Mutating a minibinder against a C_GCAxxG_C_C family protein

The target is a C_GCAxxG_C_C family protein from Bacillota, or possibly one domain of it: MNRDQKAIRYKQSGCNCCQAVLCAFADQLDIDETILKQLGAAFGMGMGGMEGNCGALIAAQMILGMKEYQGYPINAQSREILEAFKDACGAITCKDLKGLETGEMLCSCNDCIRQAVALVDGQDD

The starting minibinder, our first parent sequence, is: NNMTFEEFLEYMKPLHQEALEKFKKGEGIEVTRKELNDHITYAMQADTVESFQLVHHLIKEFFQ

Backbone model:
């Protein structure tokens, strides 16, 4: 099963988008799924108000940190992921992605998850 | 909360639809914190602009 399919399965089982992306990488990160769910629990639906950043993007950033941080700042790498996500999905905030003001959804929750997974997988090339 | 997530979705489907109809009519909708979280959870699964607009409204009303 592809990692994006794993992430969608986690969402379909009741995880928010942040939890879903995190848990899809649990084996690669060697981190207990329960811990990943706790870490991601507060980042669903744009941090509860839809005005925060997409939970899937946040999960990609958290995975970046877990894979790449060795005691020095990784802000350039973080920006690269943010810009790639914005290019692929059209925005970074929940409200903008879901088209609250325009009525036109830029990126569904499922597609945001797929893009976040692809960005993390692309780092390992 | 011994309900499976599939049972939760079936439980919420009519409640969410009723809230959507009230929202479209401009009728008031009062929710508890649990009901708010349930609608948000359902909206993530529905993944539609309509459900997201509803839950954004519910969030704003709840935190007023």
């Amino acid at each position: 099963m592809n990692r994006d399919q794993k992430a969608i399965r986690y969402k379909q089982s009741g995880c928010n988008c942040c939890q879903a992306v995190l848990c899809a990488f649990a084996d690669q990160l060697d981190i207990d799924e329960t811990i990943l769910k706790q870490l991601g629990a507060a980042f669903g639906m744009g941090m509860g108000g839809m005005e925060g950043n997409c939970g899937a993007l946040i999960a990609a950033q958290m995975i970046l940190g877990m894979k790449e941080y060795q005691g020095y700042p990784i802000n350039a790498q973080s920006r690269e992921i943010l810009e790639a996500f914005k290019d692929a999905c059209g925005a970074i905030t929940c409200k903008d992605l879901k088209g609250l003001e325009t009525g036109e959804m830029l990126c569904s929750c499922n597609d945001c998850i797929r893009q976040a997974v692809a960005l993390v997988d692309g780092q390992d090339d | 909360n011994n309900m499976t997530f599939e049972e939760f979705l079936e439980y919420m489907k009519p409640l969410h639809q009723e809230a959507l109809e009230k929202f479209k009519k401009g009728e008031g909708i009062e929710v508890t914190r649990k009901e708010l979280n349930d609608h948000i959870t359902y909206a993530m699964q529905a993944d539609t602009v309509e459900s997201f607009q509803l839950v954004h409204h519910l969030i704003k009303e709840f935190f007023q």

All structures and binding changes here are computational predictions, not experimental observations.

The first design carries Met44Glu in the binder's second helix. Met44 hydrogen-bonds through its backbone to target Lys11 and rests against target Asn16, Gly44 and Met45. The predicted change in binding is negligible, so the parent stays. Glutamate keeps the backbone bond and adds one to the target's Cys17 backbone, but binder Asp47 loses its salt bridge with Lys11. Gain and loss may cancel.

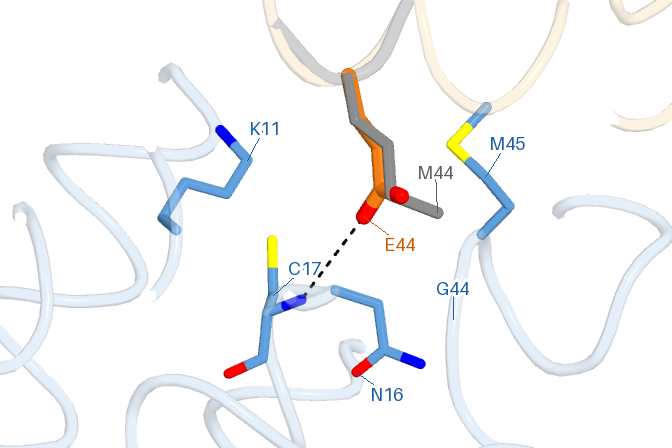
Met44Glu near target Lys11, Asn16, Cys17 and Met45, with the old side chain gray, the new one orange and target residues blue. The close-ups each come from a single predicted structure, whose polar contacts are dashed; the discussion ignores those that don't recur across predictions.

The next design combines Ala43Leu, Asp47Glu, Phe52Arg and Ile59Lys. Ala43 grazes target Met45, and Ile59 lies on target Gly49. Asp47, in a loop, pairs with target Lys11 and bonds to the backbone of Cys109 and Asn110, while Phe52, in the third helix, nestles among target Met45, Met50, Lys98, Met105 and Cys109. Calculations indicate that the set strongly disfavors complex formation, and it is dropped. No reliable pose emerges. Placing arginine among methionines and beside a lysine may be costly, but no mutation is isolated.

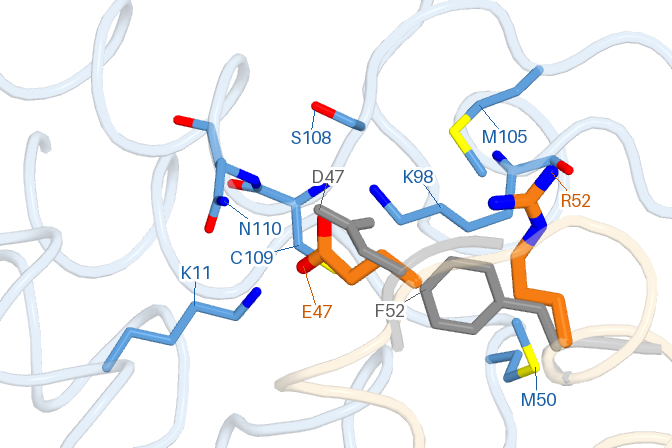
Phe52Arg and Asp47Glu overlaid on the parent's pose, near target Lys11, Met50, Lys98 and Cys109.

Now consider Met44Arg, Gln45Arg, Phe52Met and Ile59Met. Alongside the contacts just described, binder Gln45 hydrogen-bonds to the backbone of target Lys11. Predicted binding is down against the parent, which we keep. Arg44 bonds to the target's Gly14 backbone, but Arg45 loses the glutamine's bond, and Met52 misses target Met105 and Cys109. Binder Asp47 switches from target Lys11 to Lys98. The added positive charges near Lys11 could be unfavorable.

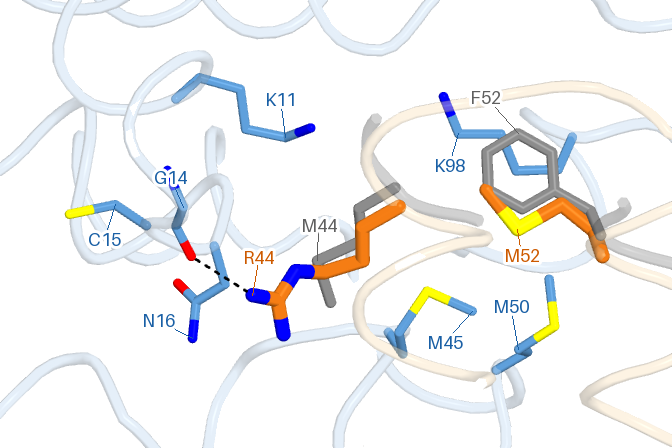
Met44Arg and Phe52Met with target Lys11, Gly14, Met45, Met50 and Lys98.

Gln45Ala, Asp47Glu, Phe52Tyr and Val55Ala again alter the Lys11 contacts and the methionine patch, where Val55 brushes target Met45 and Met50. Relative to the parent, modelled binding deteriorates, and none is kept. Ala45 cannot make the side-chain hydrogen bond, Glu47 lacks the links to target Lys11 and Asn110, and Tyr52 leaves Cys109. The lost polar contacts may contribute.

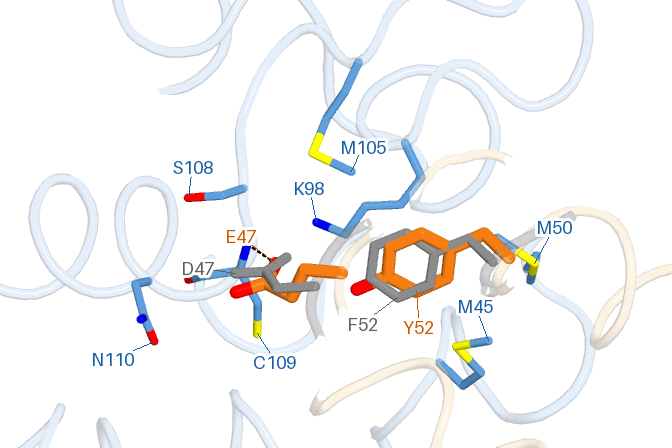
Phe52Tyr and Asp47Glu with target Met50, Lys98, Met105, Cys109 and Asn110.

Another design joins Ile40Val, Asp47Asn, His56Leu and Ile59Leu. Ile40 leans on target Met45 and His56 on target Met50 and Leu100, while Asp47 and Ile59 meet Lys11 and Gly49 respectively. The prediction is a large decrease in binding, with no dependable pose, so the parent stands. Asparagine lacks the charge for a salt bridge, a plausible cause that cannot be separated from the other mutations.

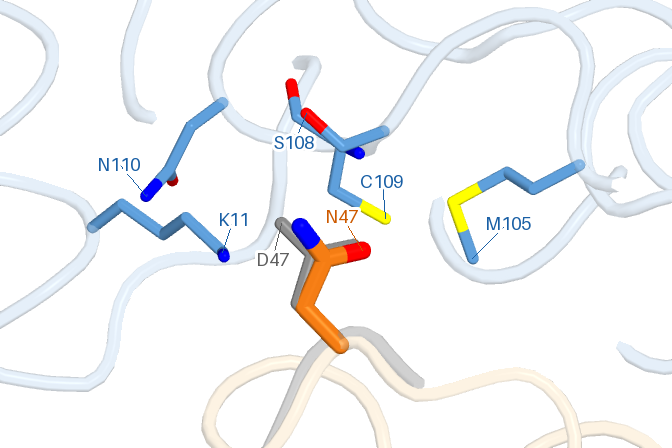
Asp47Asn overlaid on the parent's pose, beside target Lys11, Ser108, Cys109 and Asn110.

Met44Ser shortens the side chain lying against target Asn16, Gly44 and Met45. Calculations indicate that it favors complex formation, and this becomes the parent sequence. Serine keeps the backbone bond to target Lys11 and adds a side-chain hydrogen bond to it. That short polar link seems to outweigh both the methionine's packing and the Asp47 salt bridge with Lys11, which disappears.

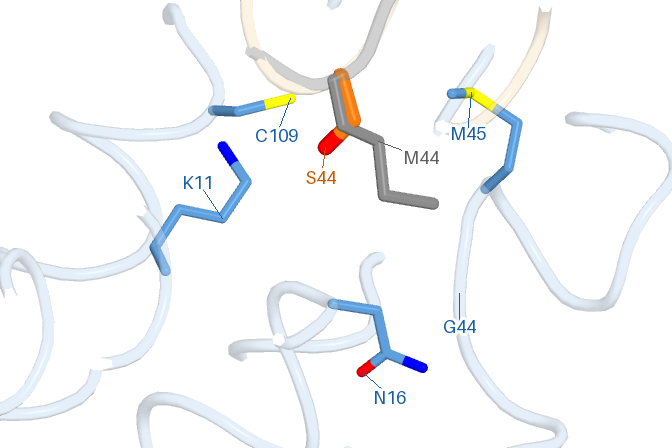
Met44Ser with target Lys11, Asn16, Gly44 and Met45.

In the binder's first helix, Phe5Gln replaces a ring covering target Gln12, Ser13 and Gly14. Computed binding falls below the parent's, so phenylalanine stays. Glutamine reaches only Ser13. Glycine leaves the backbone exposed, and a flat ring probably covers this stretch better than a flexible polar chain.

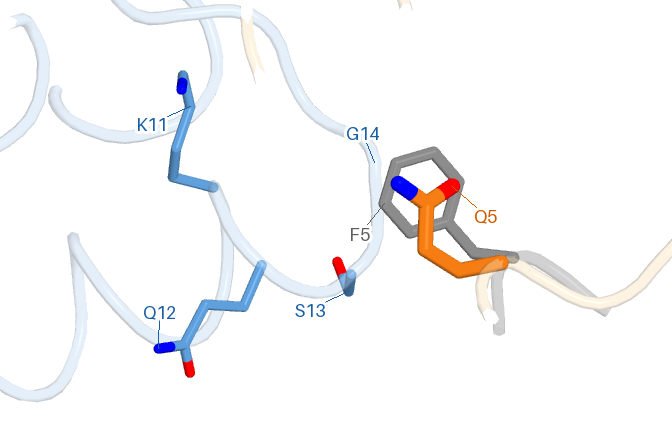
Phe5Gln beside target Gln12, Ser13 and Gly14.

Phe52His changes the ring seated among target Met45, Met50, Lys98, Met105 and Cys109. Relative to the parent, predicted binding improves, and His52 is carried forward. Histidine keeps Met45, Met50 and Lys98. Binder Asp47 now pairs with Lys98 and touches Met105, though it releases Ser108 and Asn110, and binder Gln53 bonds to the target's Leu100 backbone. A smaller, more polar ring may suit this charged edge of the patch. Similar shifts accompanied Met52 in a design predicted to be weaker, so they guarantee nothing.

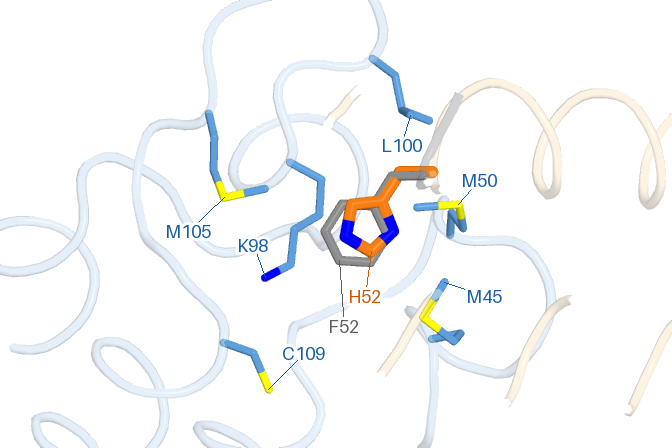
Phe52His among target Met45, Met50, Lys98, Met105 and Cys109.

Phe5Leu puts an aliphatic side chain in place of the ring over target Gln12, Ser13 and Gly14. The computed result is a steep decrease in binding, and we retain Phe5. Leucine holds Gln12 and Ser13 but misses Gly14, suggesting that hydrophobicity without the ring's shape is insufficient. The contacts do not explain why the drop exceeds glutamine's.

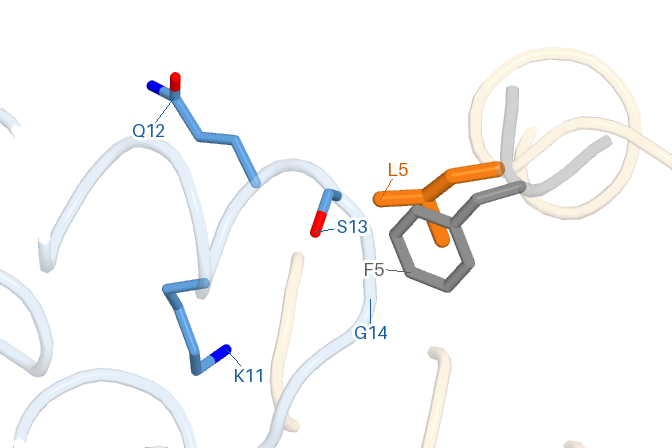
Phe5Leu beside target Gln12, Ser13 and Gly14.

Next come His16Ala, His39Leu, Gln45Asn and Ala46Glu. Only Gln45 has a steady target contact, its bond to the Lys11 backbone. Calculations find the set roughly neutral toward complex formation, and it is not adopted. Asn45 only skims Lys11, and the others remain off the interface. The Gln45 bond therefore looks dispensable, unless another mutation compensates.

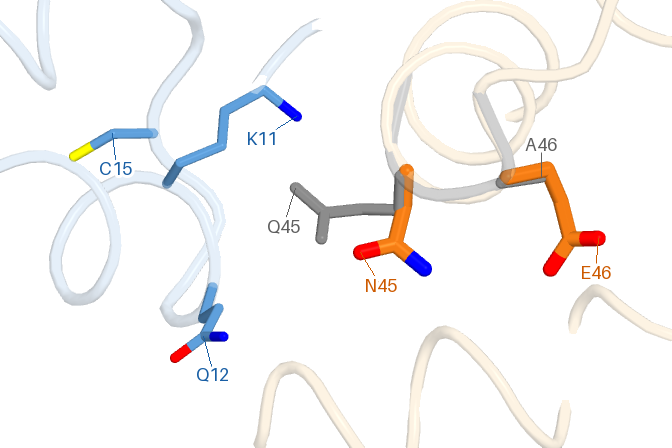
Gln45Asn and Ala46Glu near target Lys11, Gln12 and Cys15.

The following design carries Gly28Lys, Gln53Arg, His56Tyr and Ile59Val. Gly28 has no lasting target contact, Gln53 bonds to target Leu100, His56 touches Met50 and Leu100, and Ile59 sits on Gly49. Predicted binding is up, and all four enter the parent sequence. Arg53 and Val59 preserve their predecessors' contacts, Lys28 stays clear, and Tyr56 additionally reaches target Glu51. The larger ring may cover more surface, but the credit belongs to the group.

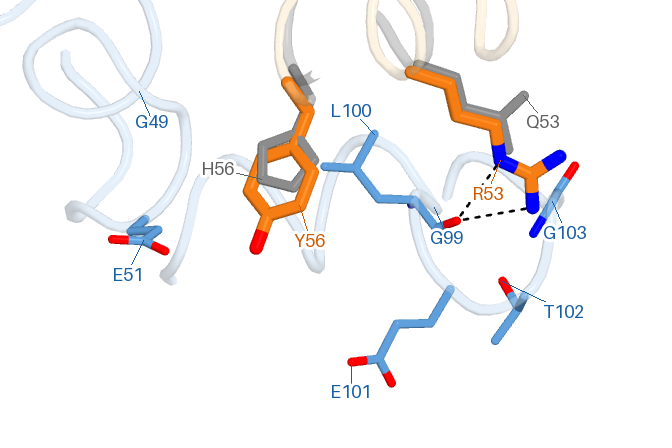
His56Tyr and Gln53Arg with target Gly49, Glu51 and Leu100.

Asp47Thr replaces the residue that now pairs with target Lys98, touches Met105 and bonds to the Cys109 backbone. Relative to the parent, modelled binding deteriorates sharply, so Asp47 remains. Threonine retains only a faint touch on Met105. Binder Ser44 also loses its side-chain bond to target Lys11, and His52 slips off target Met45, suggesting that the aspartate positions its neighbors too.

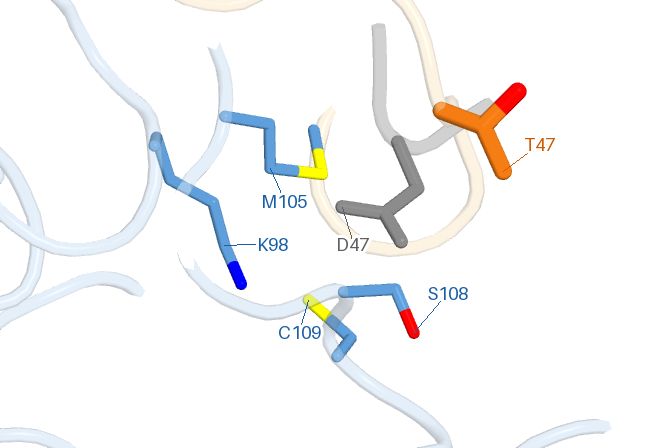
Asp47Thr near target Lys98, Met105, Ser108 and Cys109.

Ser44Met restores the original residue where serine bonds to target Lys11 and now also touches target Met45. The model predicts a decrease in binding, and serine stays. Methionine regains target Asn16 but keeps only the backbone bond to Lys11, supporting the idea that the hydroxyl matters more than bulk.

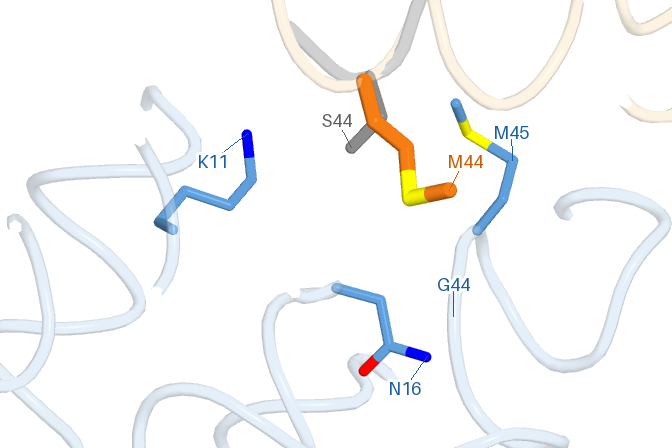
Ser44Met with target Lys11, Asn16, Gly44 and Met45.

Ser44Gln, His52Phe, Tyr56His and Val59Ile alter the serine bonded to target Lys11 and return the residues facing target Met50, Leu100 and Gly49 to their starting identities. Calculations indicate that this disfavors complex formation, so the parent is unchanged. Gln44 lacks serine's side-chain bond, and His56 misses target Glu51, as does binder Lys60, which forms a salt bridge with it in the parent. Phe52 regains target Met105 and Cys109 while binder Asp47 swings back to Lys11. Undoing earlier gains probably accounts for the drop.

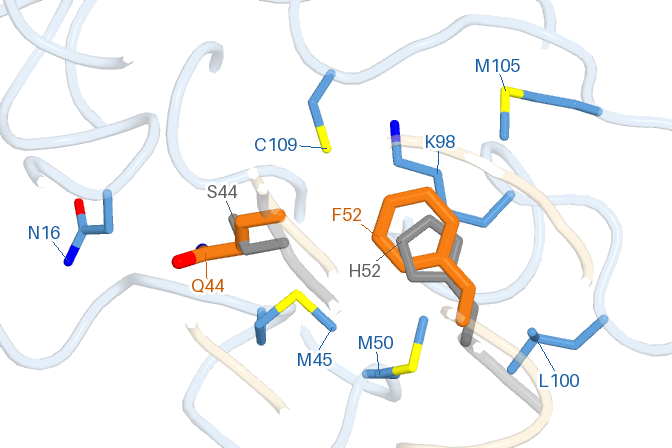
His52Phe and Ser44Gln with target Asn16, Met45, Met50, Lys98 and Met105.

Ile40Gly removes the side chain resting on target Met45. Predicted binding is far below the parent's, with no trustworthy pose, and we keep isoleucine. Glycine offers no hydrophobic side chain and tends to destabilize helices, so either packing or the binder's fold could be responsible.

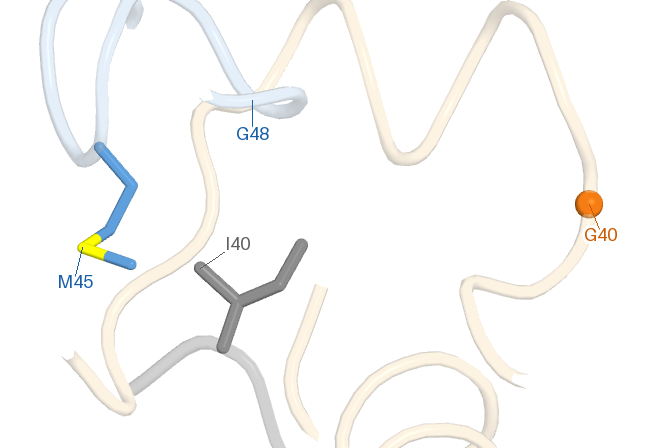
Ile40Gly overlaid on the parent's pose, near target Met45 and Gly48.

Asp47Glu, now alone, lengthens the side chain linking target Lys98 and Cys109. Relative to the parent, computed binding deteriorates greatly, and aspartate is retained. Glutamate keeps the salt bridge and hydrogen bond but trades target Met105 for Ser108, while binder Ser44 leaves target Met45. These modest shifts hardly explain so large a drop, though the extra length may strain the loop.

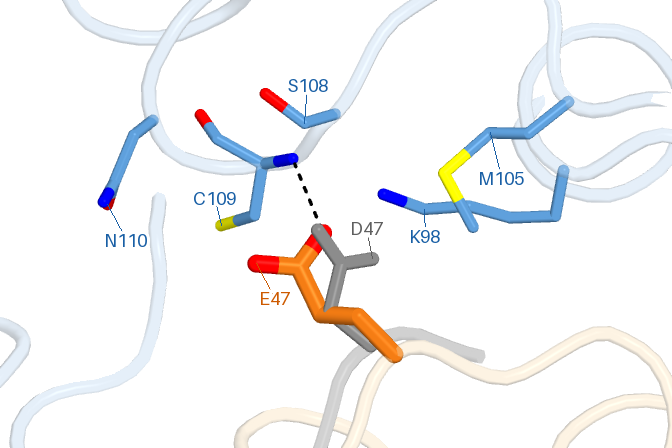
Asp47Glu with target Lys98, Met105, Ser108 and Cys109.

Lys60Asn replaces the third-helix lysine paired with target Glu51. The predicted change in binding is essentially none, and Lys60 stays. Asparagine makes no steady contact, so this salt bridge seems to contribute little, as is common for pairs exposed to water.

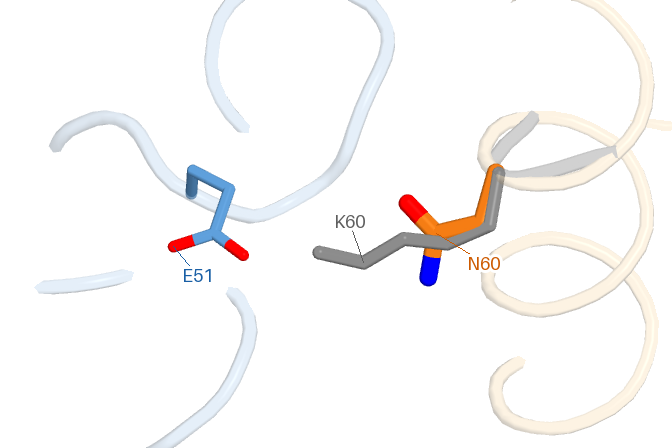
Lys60Asn near target Glu51.

The best design overall carries Gly28Lys, Met44Ser, Phe52His, Gln53Arg, His56Tyr and Ile59Val. It has a confidently modelled interface and is predicted to bind far better than the start: NNMTFEEFLEYMKPLHQEALEKFKKGEKIEVTRKELNDHITYASQADTVESHRLVYHLVKEFFQ

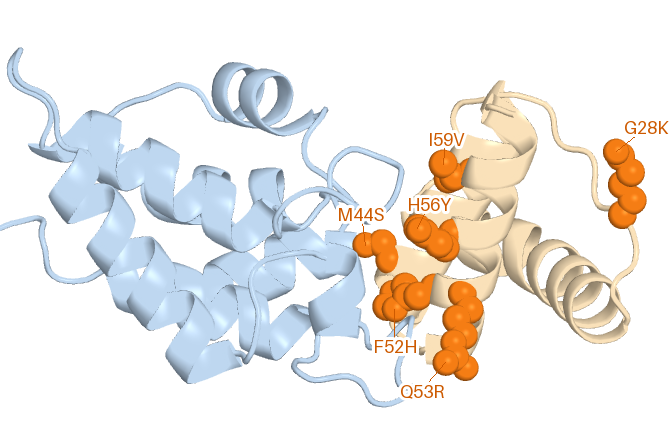
The final complex, with the target pale blue, the binder pale orange and side chains that differ from the start as orange spheres.

For this target, the predictions favor an aromatic ring at binder position 5 over target Gln12 to Gly14, and a hydrophobic side chain such as isoleucine at 40 against target Met45. They favor a small hydroxyl at 44 for target Lys11, and specifically aspartate at 47 for target Lys98 and the Cys109 backbone. At 52, histidine is preferred to phenylalanine beside target Met45, Met50 and Lys98. Arg53, Tyr56 and Val59, facing target Leu100, Glu51 and Gly49, are supported only as a group with Lys28, while the polar contacts of binder Gln45 and Lys60 appear optional. The predictions argue most strongly against losing the ring at 5, placing glycine at 40, or changing the length or charge of Asp47.